# Sequence variants of a helical minibinder against the roadkill protein of Anisakis simplex

Target (roadkill, assigned by orthology to a Drosophila protein; possibly a single domain): MLEYMYCGSTVNIENIVESVLALSEKYAIKPLKEFCSNCLASKINTNNLGKTAVIAEFYSLTPLIERCARYLSDNHSSVVGSKGWQELKKHNPGLVIRLLELSK

Starting binder: SLELLKATLELLVKRIMALFSMLIAVADSPDPDSEESQKLMKILVKRIKATADAIEEVVEMIEEEEEEEENN

The two are predicted to dock like this:
Amino acid sequence: MLEYMYCGSTVNIENIVESVLALSEKYAIKPLKEFCSNCLASKINTNNLGKTAVIAEFYSLTPLIERCARYLSDNHSSVVGSKGWQELKKHNPGLVIRLLELSK
Amino acid sequence: SLELLKATLELLVKRIMALFSMLIAVADSPDPDSEESQKLMKILVKRIKATADAIEEVVEMIEEEEEEEENN
Repeated sequence: MLEYMYCGSTVNIENIVESVLALSEKYAIKPLKEFCSNCLASKINTNNLGKTAVIAEFYSLTPLIERCARYLSDNHSSVVGSKGWQELKKHNPGLVIRLLELSK
Repeated sequence: SLELLKATLELLVKRIMALFSMLIAVADSPDPDSEESQKLMKILVKRIKATADAIEEVVEMIEEEEEEEENN
């Protein structure tokens, strides 16, 4: 029962944040854009780091990119060993380089 | 008026941020899978969507008002 509600619900917060981010970008609503960026930053983990970085690059969220790089620096072994990191290396090599340079 | 529309937009932006904060708080609660939490999250999502639609409508009204002032 909970699983079917989960599949048909908005429990996927990343998708909701991304939709609201698109709205904020389309209409240049800076406070909302910053709010969405901070929401994503607070939820960074090994599983979503790659996707979060892609979103941050797409919307030019430089502070969020820096938070992703900080997470990579703090959790290097877990991140570079993850499937999401290998996908990022294949599809977004420039972003990988950017994150590694920022992560020192 | 243009001033009223801009004030309305500011209120709607504050509302969607508050709704989003509540959604995150429910999702981070001790029992997010409970029937109560799931029901509340569905309500919050509906209100977020409605508020986003209202923001779009108000922004379009602002743009129309600004264009009319420029043409007159």

The site is largely helical and hydrophobic. In the starting design, the binder's first helix lies against target Ile16, Val17, Val20, Ile29, Leu32, Phe35 and Cys39, and binder Asp28 forms a salt bridge with target Lys43. The second helix meets target Leu23 and Tyr27.

All structures and mutational effects described here come from computational prediction, not from measurement. Each variant is built on, and compared with, the best design so far, called the template. Mutations are always in the binder.

## Lysine 49 to tyrosine

Lys49, in the second helix, has no persistent contact with the target. With tyrosine here, the predicted association improves, and this variant becomes the template. Tyr49 packs against target Ile16, although binder Glu56 loses its packing on target Leu23. An aromatic ring probably covers the isoleucine better than a flexible, charged chain does.

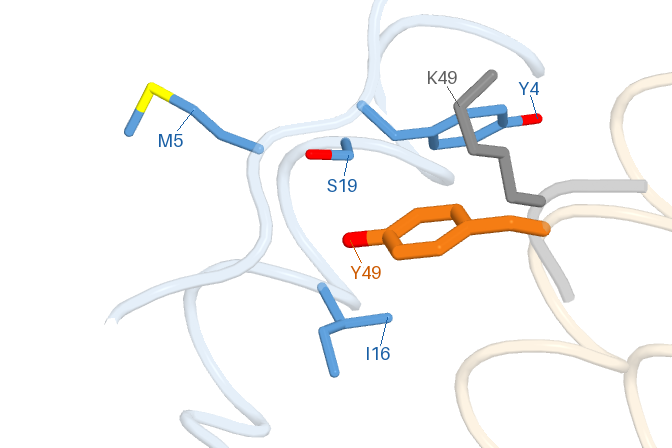
Lysine 49 to tyrosine near target Tyr4, Met5, Ile16 and Ser19, with the old side chain gray, the new one orange and target residues blue. Dashes in these pictures mark polar contacts in a single prediction; the text counts only contacts that most of the models share.

## Isoleucine 24 to methionine, lysine 42 to asparagine, tyrosine 49 to asparagine

Binder Ile24 grazes target Ile13 and Cys39, Lys42 grazes target Ser9, and Tyr49 rests on target Ile16. The predicted outcome for binding is essentially no change, and the template stays. Asn49 gives up target Ile16 and Asn42 remains marginal, but Met24 packs on target Cys39, while binder Ala27 and Met41 reach target Ile13 and Val11, respectively. Gains and losses may cancel.

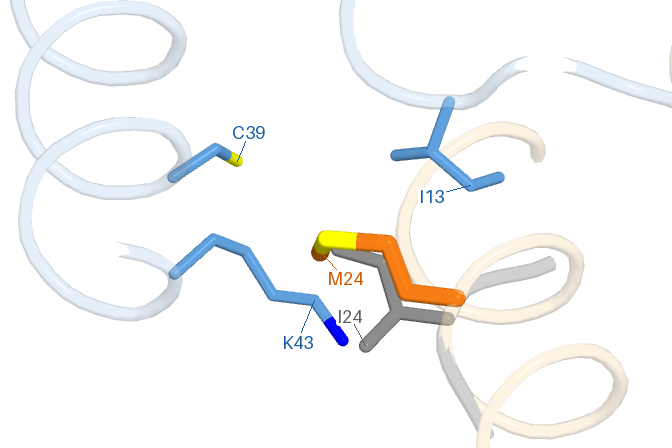
Isoleucine 24 to methionine, with target Ile13, Cys39 and Lys43.

## Alanine 52 to serine, glutamate 56 to aspartate, glutamate 60 to isoleucine

In the second helix, Glu56 forms a salt bridge with target Lys26 and both packs on and hydrogen-bonds to target Tyr27. Ala52 lightly touches target Leu23, and Glu60 target Tyr27. Predicted affinity is severely compromised, and the mutations are dropped. Asp56 keeps Tyr27 but loses the salt bridge, Ile60 makes no lasting contact, and binder Tyr49 leaves target Ile16. Aspartate's shorter reach may contribute, but no mutation is isolated.

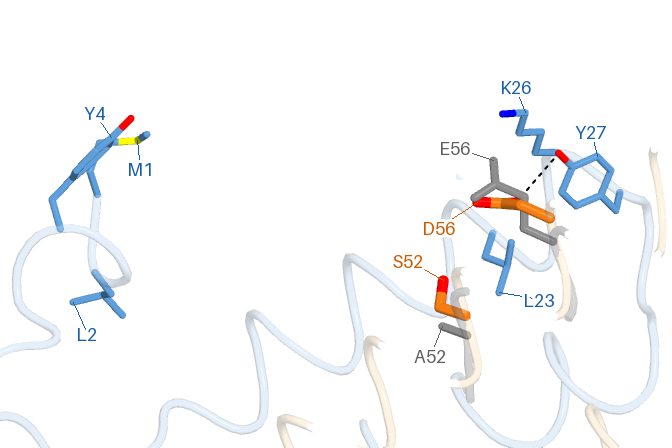
Glutamate 56 to aspartate and alanine 52 to serine, with target Leu23, Lys26 and Tyr27.

## Valine 13 to histidine

Val13, in the first helix, brushes target Ile29 and Leu32. The change to histidine is predicted to hurt greatly and is not kept. The binder can no longer be placed with confidence. A larger, polar ring probably fits poorly beside these aliphatic residues.

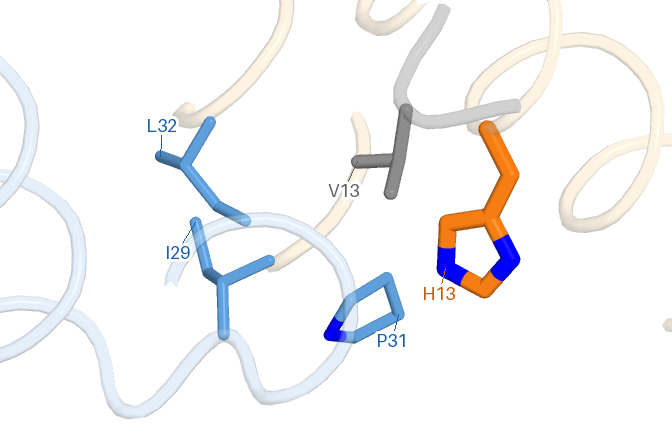
Valine 13 to histidine, with target Ile29, Pro31 and Leu32.

## Valine 59 to alanine

Val59, in the second helix, packs on target Tyr27. With alanine, the modelled association improves greatly, and this variant becomes the template. Ala59 retains the contact, binder Ile55 and Glu56 now pack on target Leu23, and Glu60 packs on Tyr27. The smaller side chain, which also favors helix formation, may let the helix settle closer.

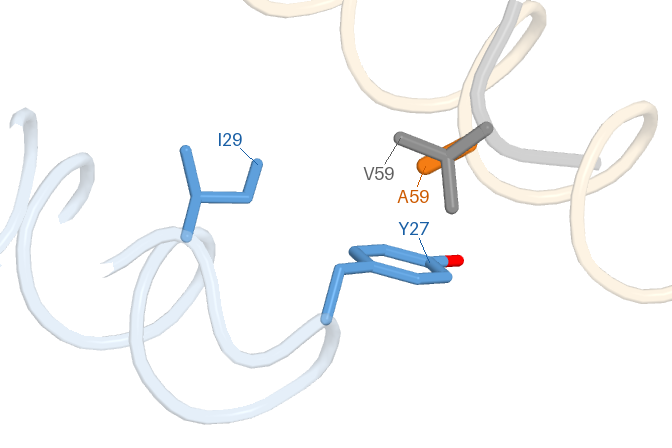
Valine 59 to alanine, with target Tyr27 and Ile29.

## Leucine 23 to methionine, isoleucine 55 to phenylalanine, glutamate 63 to aspartate

Binder Leu23, in the first helix, packs on target Val11 and Ile13. In the second, Ile55 lies on target Leu23 and Glu63 on target Tyr27. The computed outcome is a steep decline, so the template stands. No reliable binding mode emerges. Phenylalanine may crowd the surface around target Leu23, but any of the mutations could be responsible.

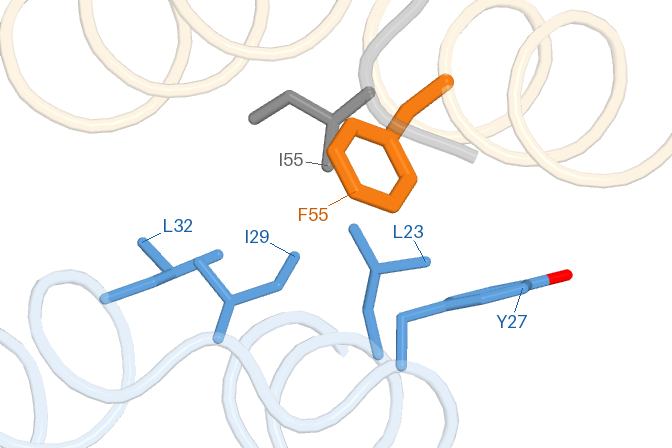
Isoleucine 55 to phenylalanine, with target Leu23, Tyr27, Ile29 and Leu32.

## Isoleucine 16 to methionine, isoleucine 24 to valine, isoleucine 48 to alanine

Binder Ile16 packs on target Val20 and Ile24 on target Ile13, while Ile48 skims target Ile16. Predicted affinity falls sharply, and the variant is set aside. Its position on the target is uncertain. Shrinking two hydrophobic side chains and reshaping a third could weaken the interface or the binder's own core.

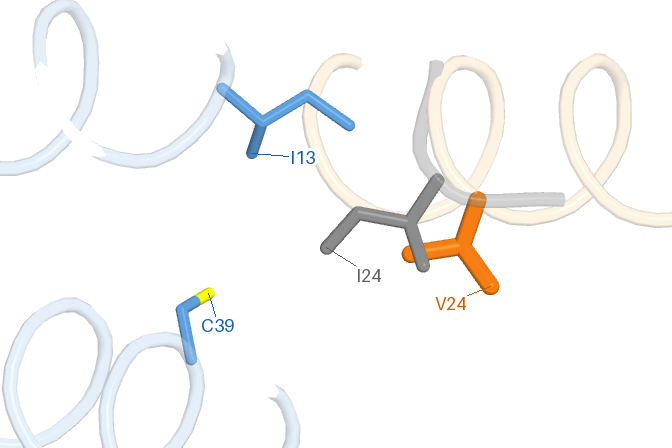
Isoleucine 24 to valine, overlaid on the template's pose, with target Ile13 and Cys39.

## Lysine 42 to glutamine

Lys42, in the second helix, now packs on target Ser9. The change to glutamine has little predicted effect, and the template is unchanged. Gln42 only brushes target Tyr6, suggesting that neither the charge nor the serine contact matters much.

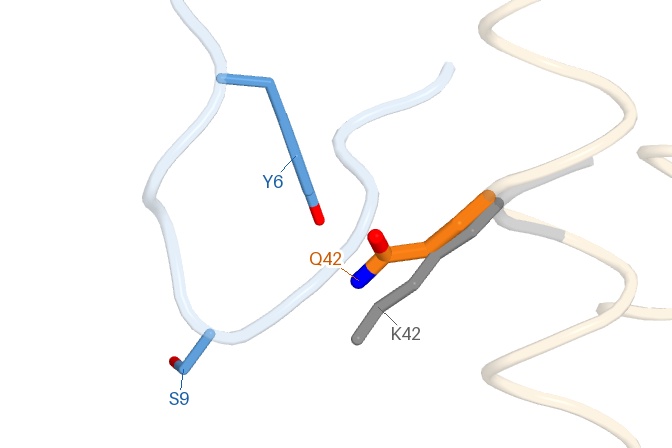
Lysine 42 to glutamine, with target Tyr6 and Ser9.

## Phenylalanine 20 to tryptophan, glutamine 38 to tryptophan, tyrosine 49 to phenylalanine

Binder Phe20 sits among target Ile16, Val17, Val20 and Phe35. Gln38 has no regular partner, and Tyr49 covers target Ile16. With these mutations, the modelled association deteriorates markedly, and none is kept. Trp20 reaches target Ile13 and Cys39 but loses Val20, Trp38 lies along target Met5 to Gly8, and Phe49 retains Ile16. The binder shifts, its Leu23 leaving target Ile13 and its Val45 leaving target Val11. The added bulk may displace it despite the new contacts.

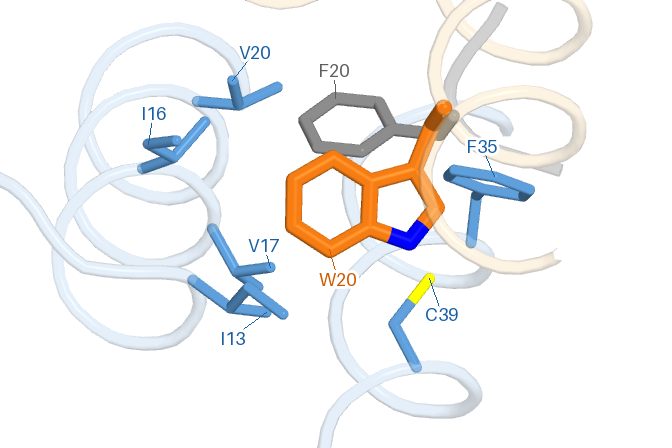
Phenylalanine 20 to tryptophan, with target Ile13, Ile16, Val17, Val20, Phe35 and Cys39.

## Isoleucine 24 to tyrosine, lysine 42 to glutamine, lysine 46 to asparagine

Binder Ile24 packs on target Ile13 and Lys42 on target Ser9, while Lys46 has no stable contact. The predicted outcome is an improvement, and all three mutations enter the template. Tyr24 spans target Ile13, Cys39 and Lys43, Gln42 grazes target Val11, and Asn46 remains unengaged. Since Gln42 alone is neutral, the tyrosine's wider coverage is a plausible explanation, but it is not separated from the other mutations.

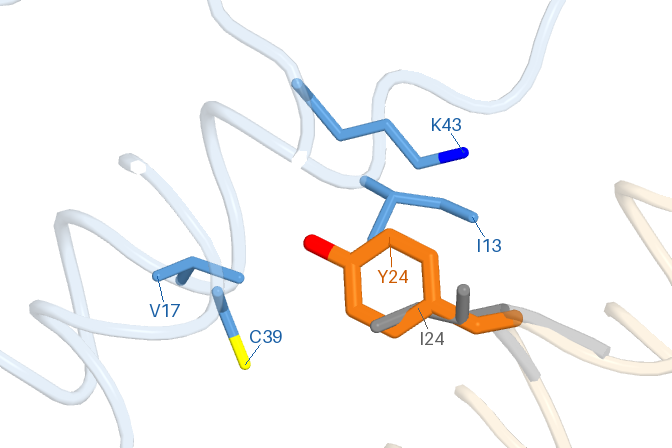
Isoleucine 24 to tyrosine, with target Ile13, Val17, Cys39 and Lys43.

## Alanine 18 to serine

Ala18, in the first helix, does not engage the target. Predicted affinity is unaltered by serine, and alanine stays. Ser18 also finds no partner, which probably explains the tolerance.

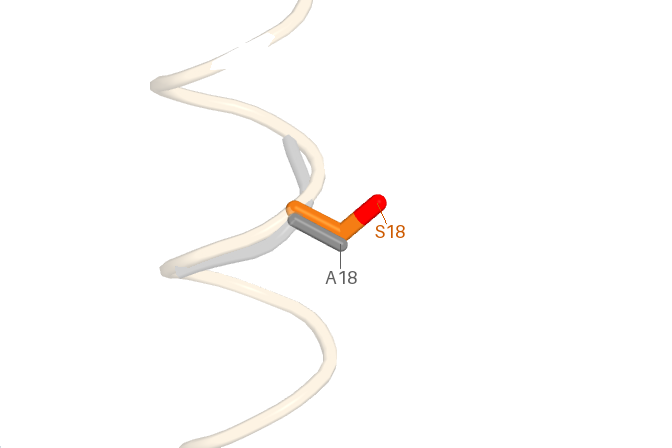
Alanine 18 to serine, with no target residue near enough to draw.

## Glutamate 60 to aspartate

Binder Glu60 packs on target Tyr27 and hydrogen-bonds to it. The change to aspartate seems to do nothing to computed binding and is not adopted. Asp60 preserves both interactions, although binder Glu56 loses its hydrogen bond to Tyr27. Either carboxylate appears able to serve the tyrosine from here.

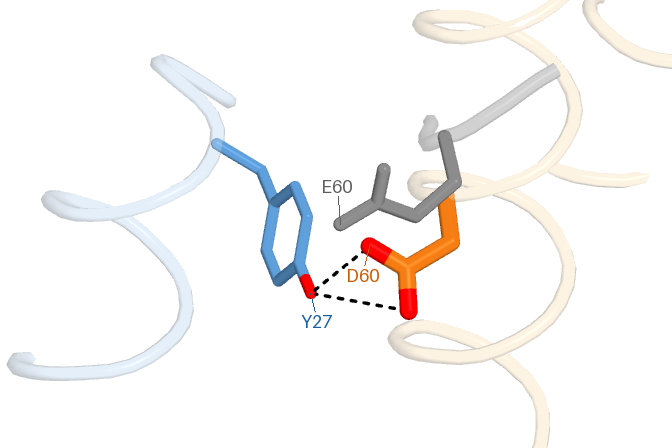
Glutamate 60 to aspartate, with target Tyr27.

## Leucine 4 to glycine

Leu4, near the start of the first helix, makes no sustained target contact. With glycine, the predicted association holds, and the template is retained. Gly4 is likewise outside the interface, so any cost to helix stability may matter little here.

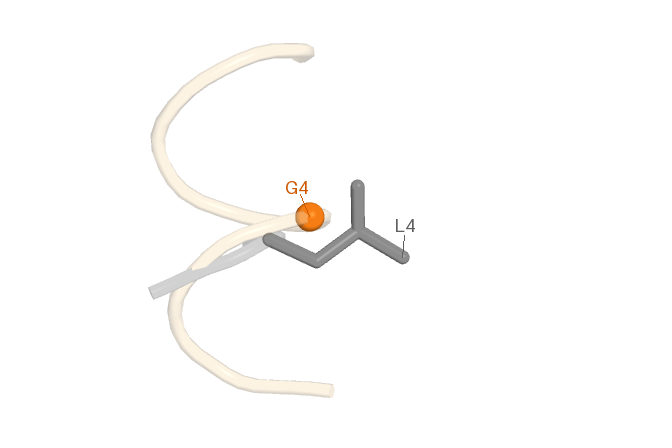
Leucine 4 to glycine, with no target residue close enough to show.

## Phenylalanine 20 to lysine

Binder Phe20 still lies against target Ile16, Val17, Val20 and Phe35. The computed outcome with lysine is a large decline, and phenylalanine stays. The variant has no dependable docked position. Burying a charge among these nonpolar side chains is probably too costly.

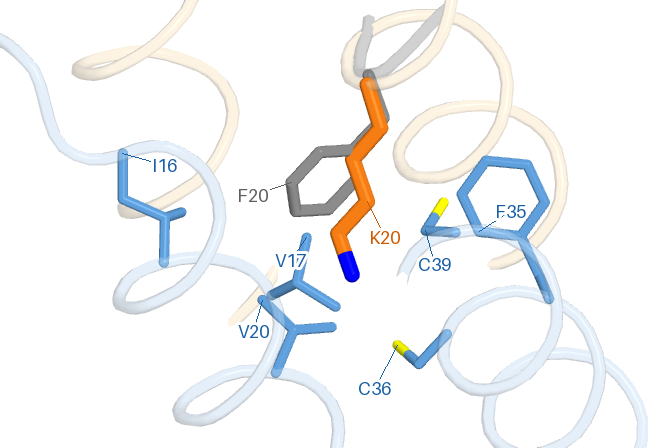
Phenylalanine 20 to lysine, overlaid on the template's pose, with target Ile16, Val17, Val20 and Phe35.

## Methionine 17 to leucine

Met17, in the first helix, packs on target Phe35. Predicted affinity is compromised by leucine, which is not carried forward. Leu17 touches the same ring, so the contacts do not explain the decline. Its branched shape may fit less comfortably.

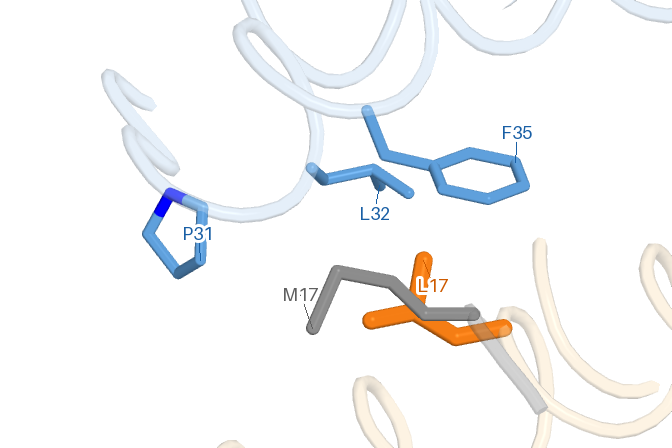
Methionine 17 to leucine, with target Pro31, Leu32 and Phe35.

## Serine 21 to arginine

Ser21, one helical turn further on, just reaches target Phe35. The change to arginine makes little difference to modelled binding, and serine stays. Arg21 packs on the ring, but any gain may be offset by restraining a long, flexible chain.

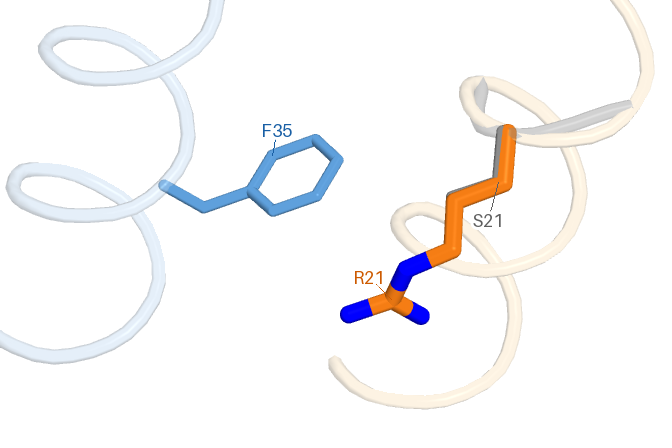
Serine 21 to arginine, with target Phe35.

## Methionine 17 to alanine

This variant again replaces binder Met17, which rests on target Phe35. With alanine, the predicted association holds, leaving the template in place. Ala17 still meets Phe35, and binder Phe20 gains target Ile13. Methionine's length thus seems dispensable, and leucine's penalty more likely reflects shape.

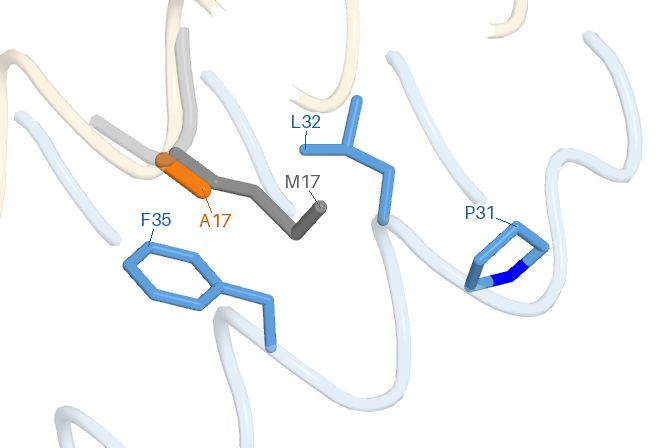
Methionine 17 to alanine, with target Pro31, Leu32 and Phe35.

## Phenylalanine 20 to methionine, alanine 52 to valine, glutamate 63 to asparagine

Binder Phe20 occupies its hydrophobic patch, Ala52 skims target Leu23, and Glu63 packs on target Tyr27. The predicted outcome is no appreciable change, and the template stands. Met20 keeps target Val17, Val20 and Phe35 but not Ile16. Asn63 loosens from Tyr27, and binder Glu56 loses its salt bridge and hydrogen bond. New packing may compensate: Val52 meets target Leu23, and binder Val13, Ile16 and Tyr24 meet target Ile29, Leu32 and Val17, respectively.

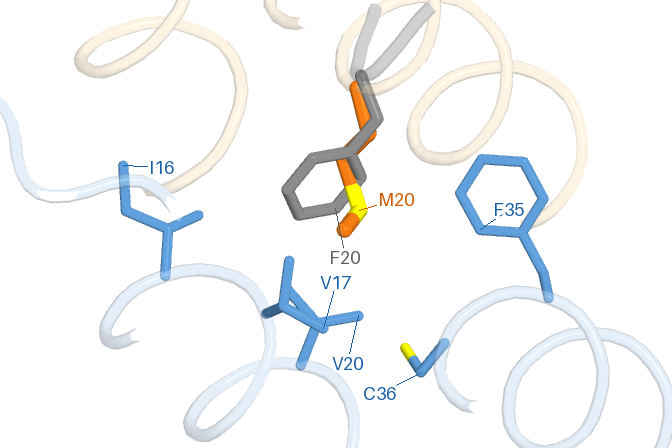
Phenylalanine 20 to methionine, with target Ile16, Val17, Val20 and Phe35.

## Final design and the preferences of the site

The best design carries Tyr24, Gln42, Asn46, Tyr49 and Ala59. It is predicted to bind far better than the start, with a confidently modelled interface.

Final binder: SLELLKATLELLVKRIMALFSMLYAVADSPDPDSEESQKLMQILVNRIYATADAIEEVAEMIEEEEEEEENN

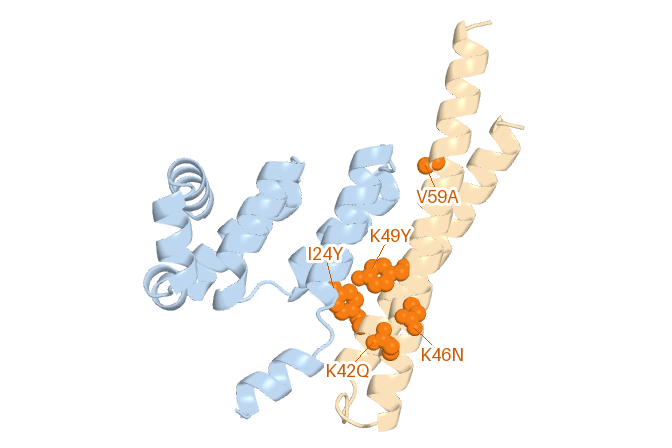
The final complex, with the target pale blue, the binder pale orange and side chains that differ from the start as orange spheres.

The predictions favor a hydrophobic center at binder position 20, facing target Ile16, Val17, Val20 and Phe35. Phenylalanine suits it, and methionine is tolerated in combination. Around it, the best design keeps aliphatic residues at binder positions 16, 23, 45 and 55, with methionine or alanine acceptable at 17. Tyrosine is favored at 49, over target Ile16, and less certainly at 24, beside the salt bridge from binder Asp28 to target Lys43.

Against target Tyr27, the predictions favor a small residue at binder position 59. The best design surrounds it with glutamates at 56, 60 and 63, the first also pairing with target Lys26, and aspartate serves equally at 60. Binder positions 4, 18, 21 and 42 tolerate the substitutions tried.

The predictions argue against lysine at binder position 20, histidine at 13 and leucine at 17. Combinations that add tryptophans at 20 and 38, add phenylalanine at 55, or trim the isoleucines at 24 and 48 also fare poorly, as does the one altering 52, 56 and 60 together.